The target was glutaredoxin.

Target sequence: MTTTTLEKIQLQIAENPILLYMKGSPKLPSCGFSAQAVQALSACGERFAYVDILQNPDIRAELPKYANWPTFPQLWVDGELVGGCDIVIEMYQRGELQQLIKETADKYRSQPAEQQ

Starting minibinder: HPPTPEEEIAIMREEVILMVNRIKILASIIERKRREGSKESRGKRRRKLRIIRHNLKKILAYVRDTGDREMLREYEEGKARYKRLLQ

Predicted structure:
């Protein structure tokens, strides 16, 4: 059986504690909203995964319905949707994004490696 | 091919419907956890409430731009629900 788009999304969110769905890549964002979000996220100083939805049109089409979130970027942390550009920027300006990202990175850094 | 103005409004309405759905889902989660006495971190609850607040703002902007009465009703209901969750 091939993996459905929904299964891909669920796996990405489950396996990546800090995950940004964006237009373009962190090095070359393709829209201003994605650029602002990734800049704020990068400034938090922890590793994160990303998915470039311009290179993944199936995910671009399905994620808004799955998430009930119509736009990109989308920041997902510890399996939960945090928000898009406006929420990410607001949290950054208040110091709340930095706290969340550090706590998440610390949580998953201290967990034992999987047996396999 | 860029969307026509009519197509843009239809796209906006579809996006607003997703925002309404997200509000309902998150509000229901907060209400259920309170009824069950479940422990939820203040940070997780605050993030859900932040999403609800931001989506309500966007729904209101859409309603003011379009006069959509169904979405106005959804906005008013969601706003009242949000206020109760802040209690």
């Amino acid at each position: 059986m091939t993996t459905t788009t929904l299964e891909k999304i669920q796996l990405q969110i489950a396996e990546n504690p800090i995950l940004l769905y964006m237009k373009g890549s962190p090095k070359l964002p393709s829209c201003g909203f994605s650029a602002q979000a990734v800049q704020a996220l990068s400034a938090c100083g922890e590793r994160f995964a990303y998915v470039d939805i311009l290179q993944n049109p199936d995910i671009r089409a399905e994620l808004p319905k799955y998430a009930n979130w119509p736009t990109f970027p989308q920041l997902w942390v510890d399996g939960e949707l945090v928000g898009g550009c406006d929420i990410v920027i607001e949290m950054y300006q208040r110091g709340e994004l930095q706290q969340l990202i550090k706590e998440t990175a610390d949580k998953y850094r201290s967990q034992p490696a999987e047996q396999q | 091919h860029p969307p026509t103005p009519e197509e843009e409004i239809a796209i906006m309405r579809e996006e607003v419907i997703l925002m309404v759905n997200r509000i309902k889902i998150l509000a229901s989660i907060i209400e259920r956890k309170r009824r069950e006495g479940s422990k939820e971190s203040r940070g997780k609850r605050r993030r859900k409430l932040r999403i609800i607040r931001h989506n309500l703002k966007k729904i209101l902007a859409y309603v003011r731009d379009t006069g959509d009465r169904e979405m106005l009703r959804e906005y008013e209901e969601g706003k009242a629900r949000y206020k109760r969750l802040l209690q």

All structures and binding outcomes described here were predicted by computation rather than measured.

The first trial made the mutation E15→Q in the binder's first helix, where the glutamate rested against P70 in a target loop. The variant ranked far lower than the starting design, which remained the template. No reliable binding pose emerged. Glutamine keeps roughly the same shape and removes the charge, and the proline contact alone did not explain so large an effect.

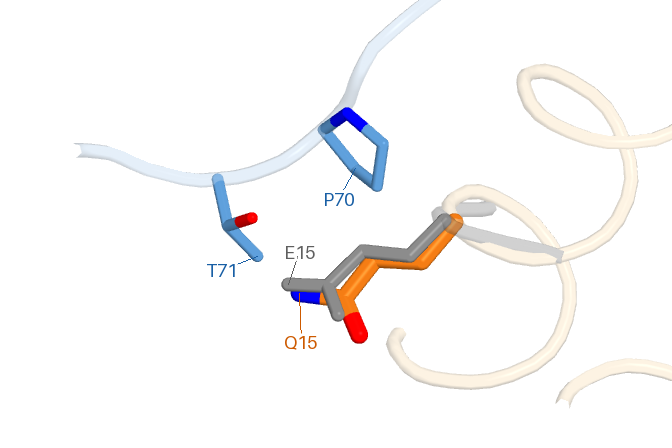
The E15→Q mutation is shown near target P70 and T71, with the old side chain in gray, the new one in orange and target residues in blue. Here and below, any dashes link polar atoms that lie close in one sampled model; the text counts only contacts that most of the models share.

Trial 2 combined E15→Q/N55→F. Besides the contact of E15 with target P70, this involved N55 in the binder's second helix, which only grazed target W69. The pair was predicted to be beneficial and became the template. Q15 still lay against P70, and F55 now packed against W69. Since Q15 alone had fared badly, the gain probably came from phenylalanine, whose broad nonpolar ring suits a tryptophan neighbor better than a small amide does.

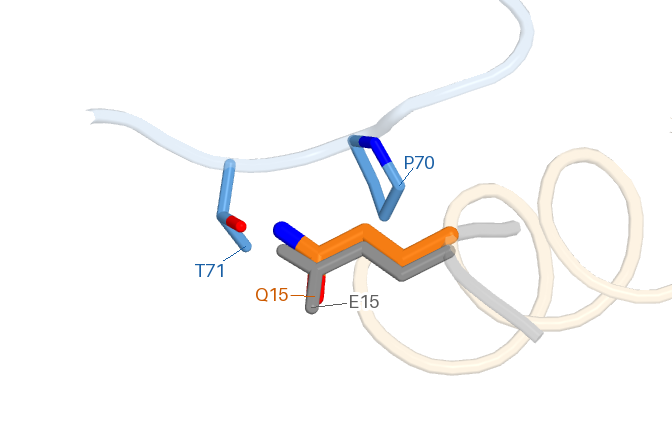
The E15→Q mutation is shown beside target P70 and T71.

In trial 3, R22→I replaced a first-helix arginine that hydrogen-bonded to the backbone of target A67 and touched target N68 and L81. This was expected to reduce affinity sharply, and the template was kept. The variant had no dependable pose. Isoleucine is shorter and has no side-chain donor, so losing the backbone hydrogen bond was a likely cause.

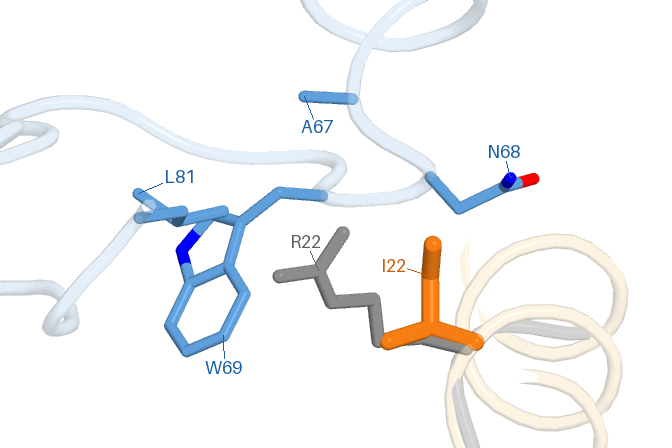
The R22→I variant is overlaid on the template's pose, near target A67, N68, W69 and L81.

Trial 4 introduced R53→K/K58→R in the second helix, where the original residues formed salt bridges with target E90 and D86, respectively. Although both charges were conserved, the variant ranked far below the template and was dropped. R58 kept the bridge to D86, but K53 found no lasting partner, and binder H54 stopped packing against D86. Lysine may have lacked the reach and hydrogen-bonding geometry needed for E90, though the two mutations were not separated.

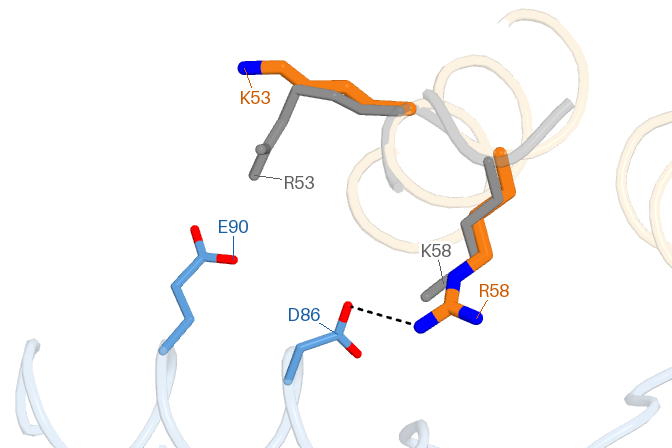
The R53→K/K58→R mutations are shown with target D86 and E90.

Trial 5 tested H54→Y. The histidine hydrogen-bonded to target D86 and E90 and lay against D86 and I87 on the same target helix. The mutation was predicted to be neutral, so the template stayed. Tyrosine preserved the packing and the hydrogen bond to D86, while the bond to E90 and the bridge from binder K58 to D86 disappeared. Either polar aromatic ring seemed to fit here.

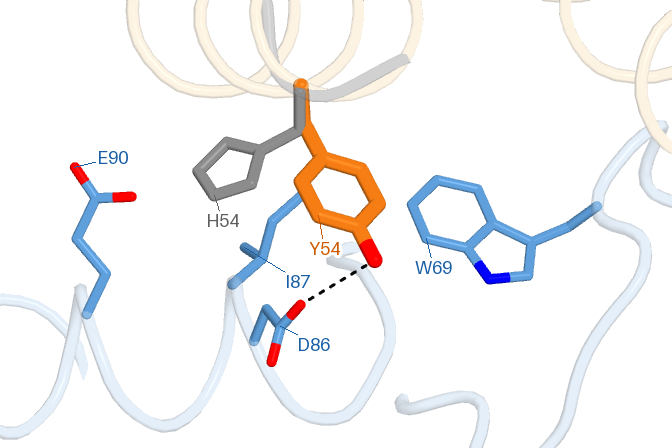
The H54→Y mutation is shown among target W69, D86, I87 and E90.

Trial 6 made K48→R/L60→G at two second-helix positions with no consistent target contact. Together they were expected to enhance affinity, and both entered the template. R48 formed a salt bridge with E80 on a target strand, while G60 stayed out of contact. The new bridge was a plausible explanation, since arginine can offer a carboxylate paired hydrogen bonds, but a contribution from glycine could not be excluded.

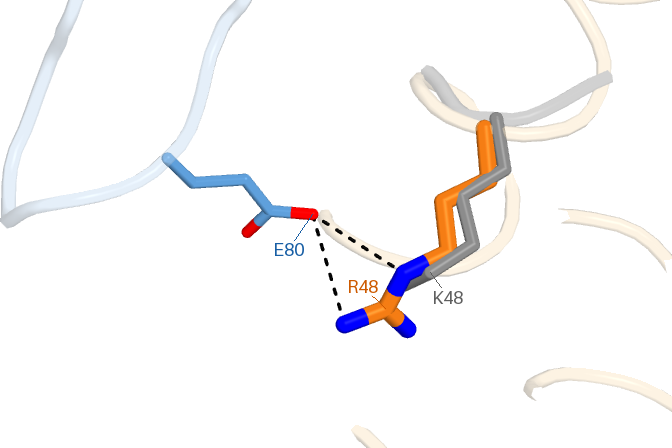
The K48→R mutation is shown with target E80.

In trial 7, R46→M/R53→D changed one arginine that brushed target E96 and another that bridged to target E90. The combination was predicted to be strongly deleterious and was discarded. Neither replacement held a target contact. Binder H54 also lost its hydrogen bonds to D86 and E90, and binder R50 came away from target M91. Removing positive charge and adding a negative one probably suited this acidic surface poorly.

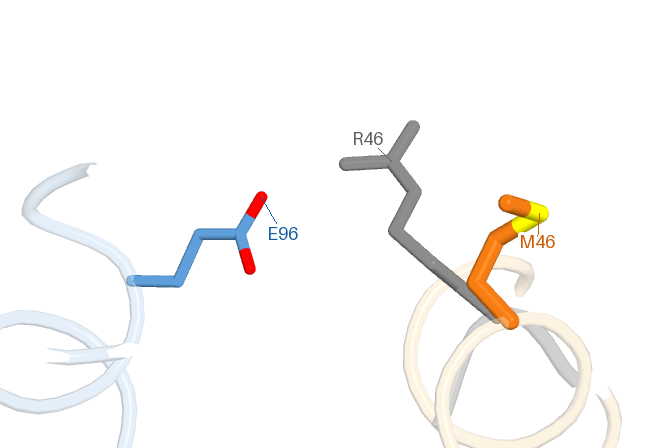
The R46→M mutation is shown near target E96.

Trial 8 paired N21→M/R46→Q. The first-helix asparagine sat against target N68, and the arginine lay at the edge of contact with target E96. This variant ranked much lower, leaving the template unchanged. M21 still touched N68, whereas Q46 had no persistent contact. These small differences did not readily explain the drop, though losing a polar partner for N68 or a positive charge near E96 might have mattered.

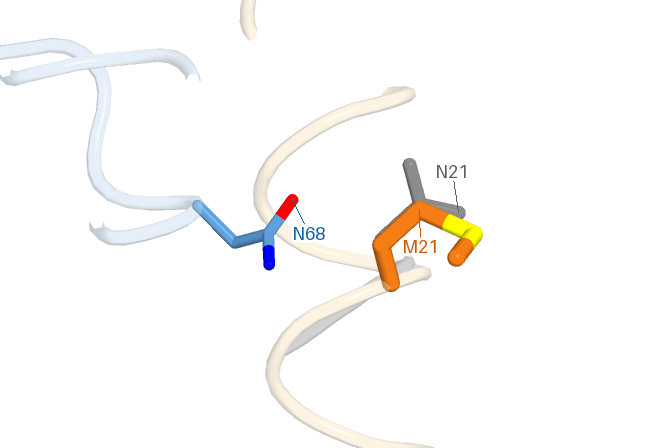
The N21→M mutation is shown beside target N68.

Trial 9 made R53→I/F55→Y, altering the residues that bridged to target E90 and packed against target W69. A large reduction in affinity was expected, and neither mutation was kept. The complex could not be modelled with confidence. Isoleucine cannot form a salt bridge, and tyrosine's hydroxyl may have been awkward to accommodate, but their shares of the loss were unknown.

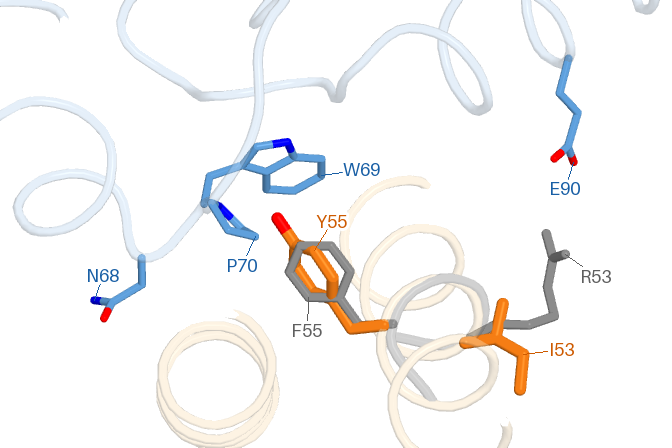
The R53→I/F55→Y variant is overlaid on the template's pose, near target N68, W69, P70 and E90.

In trial 10, Q15→L/K44→R replaced the glutamine against target P70 and a second-helix lysine that, in this template, only skimmed target E80. The prediction was strongly deleterious, so the template stood. No trustworthy pose was obtained. Leucine might seem a natural neighbor for proline, and arginine for glutamate, so the earlier contacts offered no clear explanation.

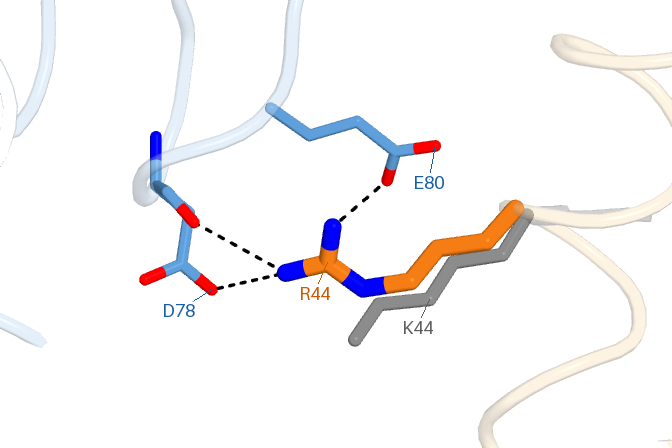
The K44→R mutation is shown near target D78 and E80.

Trial 11 introduced N21→H/I51→V. N21 touched target N68, while I51, in the second helix, nestled against target W69 and I87. The pair ranked lower and was set aside. Both replacements kept the same neighbors. Valine, one carbon smaller, may have filled the hydrophobic space less completely, or histidine may have fitted N68 less well.

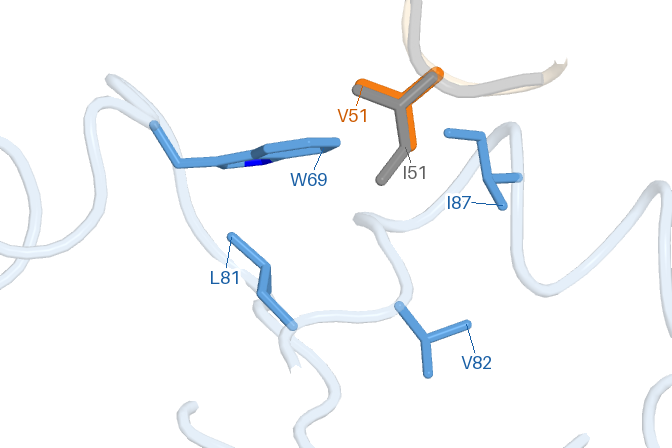
The I51→V mutation is shown among target W69, L81, V82 and I87.

Trial 12 made R53→A alone, removing the side chain that bridged to target E90. It was expected to reduce affinity and was not retained. Alanine made no stable target contact, and nearby binder residues lost interactions too: R50 with target M91, I51 with I87, and H54 its hydrogen bond to D86. This suggested that R53 helped seat the surrounding helix, consistent with the lower rank of every variant that replaced it.

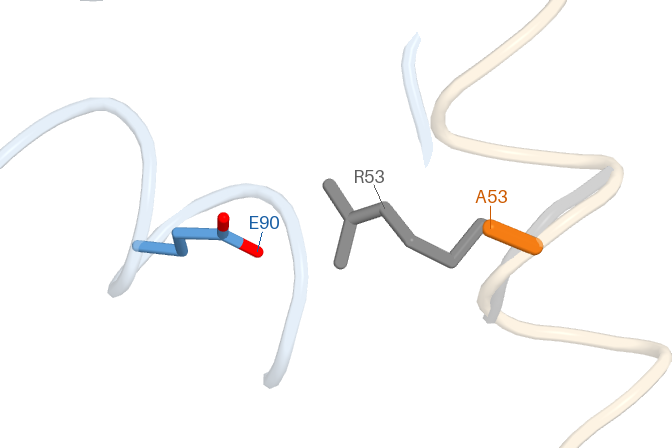
The R53→A mutation is shown with target E90.

Trial 13 combined R48→Y/F55→E, at the salt bridge to target E80 and the ring against target W69. The variant fell far below the template in rank and was dropped. Its placement on the target was uncertain. Tyrosine removed a complementary charge, while glutamate put a carboxylate where a nonpolar ring had been, and either could have been responsible.

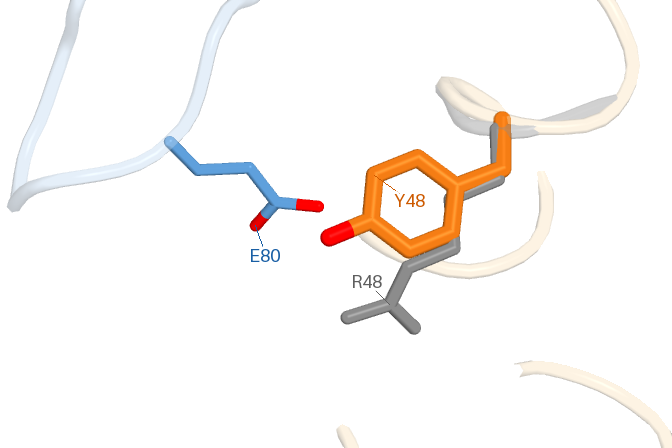
The R48→Y variant is overlaid on the template's pose, near target E80.

In trial 14, F55→P again changed the residue packed against target W69. This was predicted to be highly deleterious, and phenylalanine stayed. No convincing pose was found. Proline both removes the aromatic surface and lacks the backbone NH needed within a helix, so it may have distorted the second helix as well.

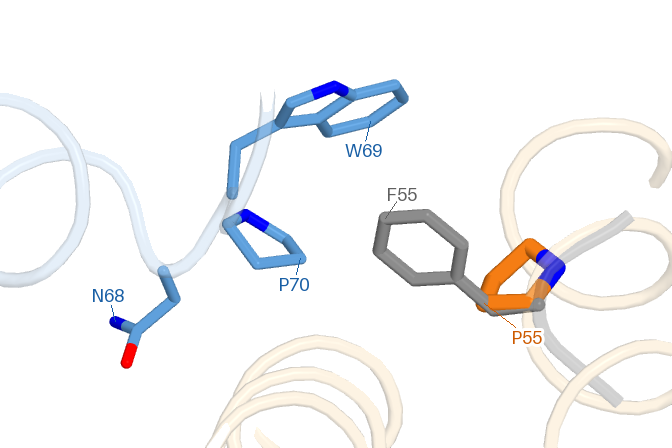
The F55→P variant is overlaid on the template's pose, near target N68, W69 and P70.

Trial 15 made L26→D in the first helix, at a position with no regular target contact. It was expected to enhance affinity and became the template. D26 did not engage the target either. Elsewhere, binder H54 gained contact with target W69 and lost its hydrogen bonds to D86 and E90, while binder I51 left target I87. The effect was presumably indirect, perhaps a shift in how the helices sat, and the contacts did not establish why it helped.

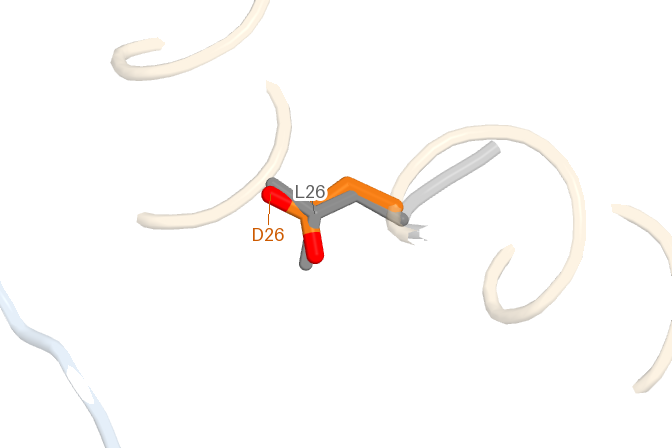
The L26→D mutation is shown, with no target residue close enough to be drawn.

Trial 16 tested K44→M/K58→Y. In this template, K44 lay against target E80 and formed a salt bridge with it, while K58 bridged to target D86. The pair was predicted to be deleterious and was not adopted. M44 kept only the packing, Y58 made a hydrogen bond to D86, and binder H54 lost contact with W69. Uncharged partners probably served these carboxylates less well than the lysines had.

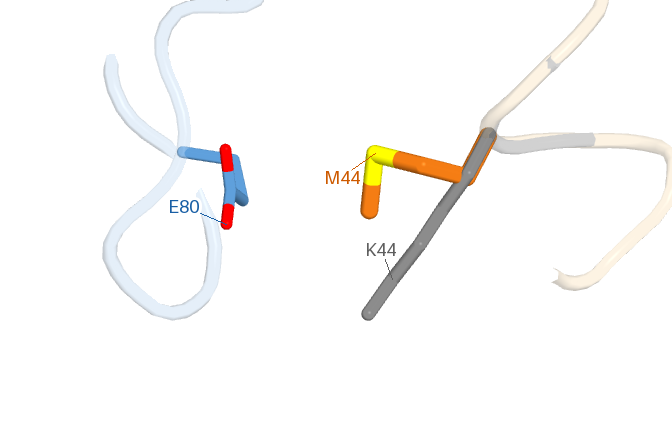
The K44→M mutation is shown beside target E80.

The best design was therefore the one from trial 15, carrying E15→Q/L26→D/K48→R/N55→F/L60→G. It ranked far higher than the starting design, and its interface was predicted with confidence.

Final sequence: HPPTPEEEIAIMREQVILMVNRIKIDASIIERKRREGSKESRGKRRRRLRIIRHFLKKIGAYVRDTGDREMLREYEEGKARYKRLLQ

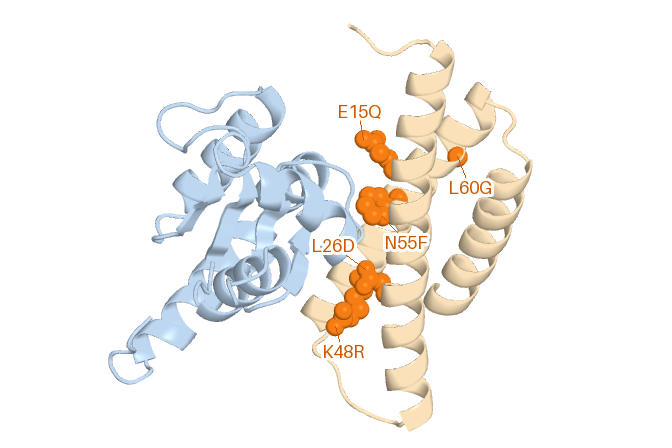
The final complex is shown with the target in pale blue, the binder in pale orange and the side chains that differ from the start as orange spheres.

Against this target, the predictions favored a hydrophobic center bordered by positive charge. Target W69 was best served by binder F55, alongside I51 and a polar ring, histidine or tyrosine, at position 54. On the first helix, Q15, L18 and M19 covered target P70, N21 offered an amide to target N68, and R22 supplied a long hydrogen-bond donor to the backbone of target A67.

The acidic target residues favored basic partners: binder K44 and R48 for E80, K58 for D86, R50 and R53 for E90, and R46 and R50 for E96. Binder R47 and R50 also covered nonpolar surface around target M91. Single mutations gave the clearest support for keeping R22, R53 and F55, and for aspartate at position 26, away from the interface. The predictions argued against proline at position 55 and against stripping or reversing the positive charges, and even conservative exchanges of lysine and arginine could not be assumed safe.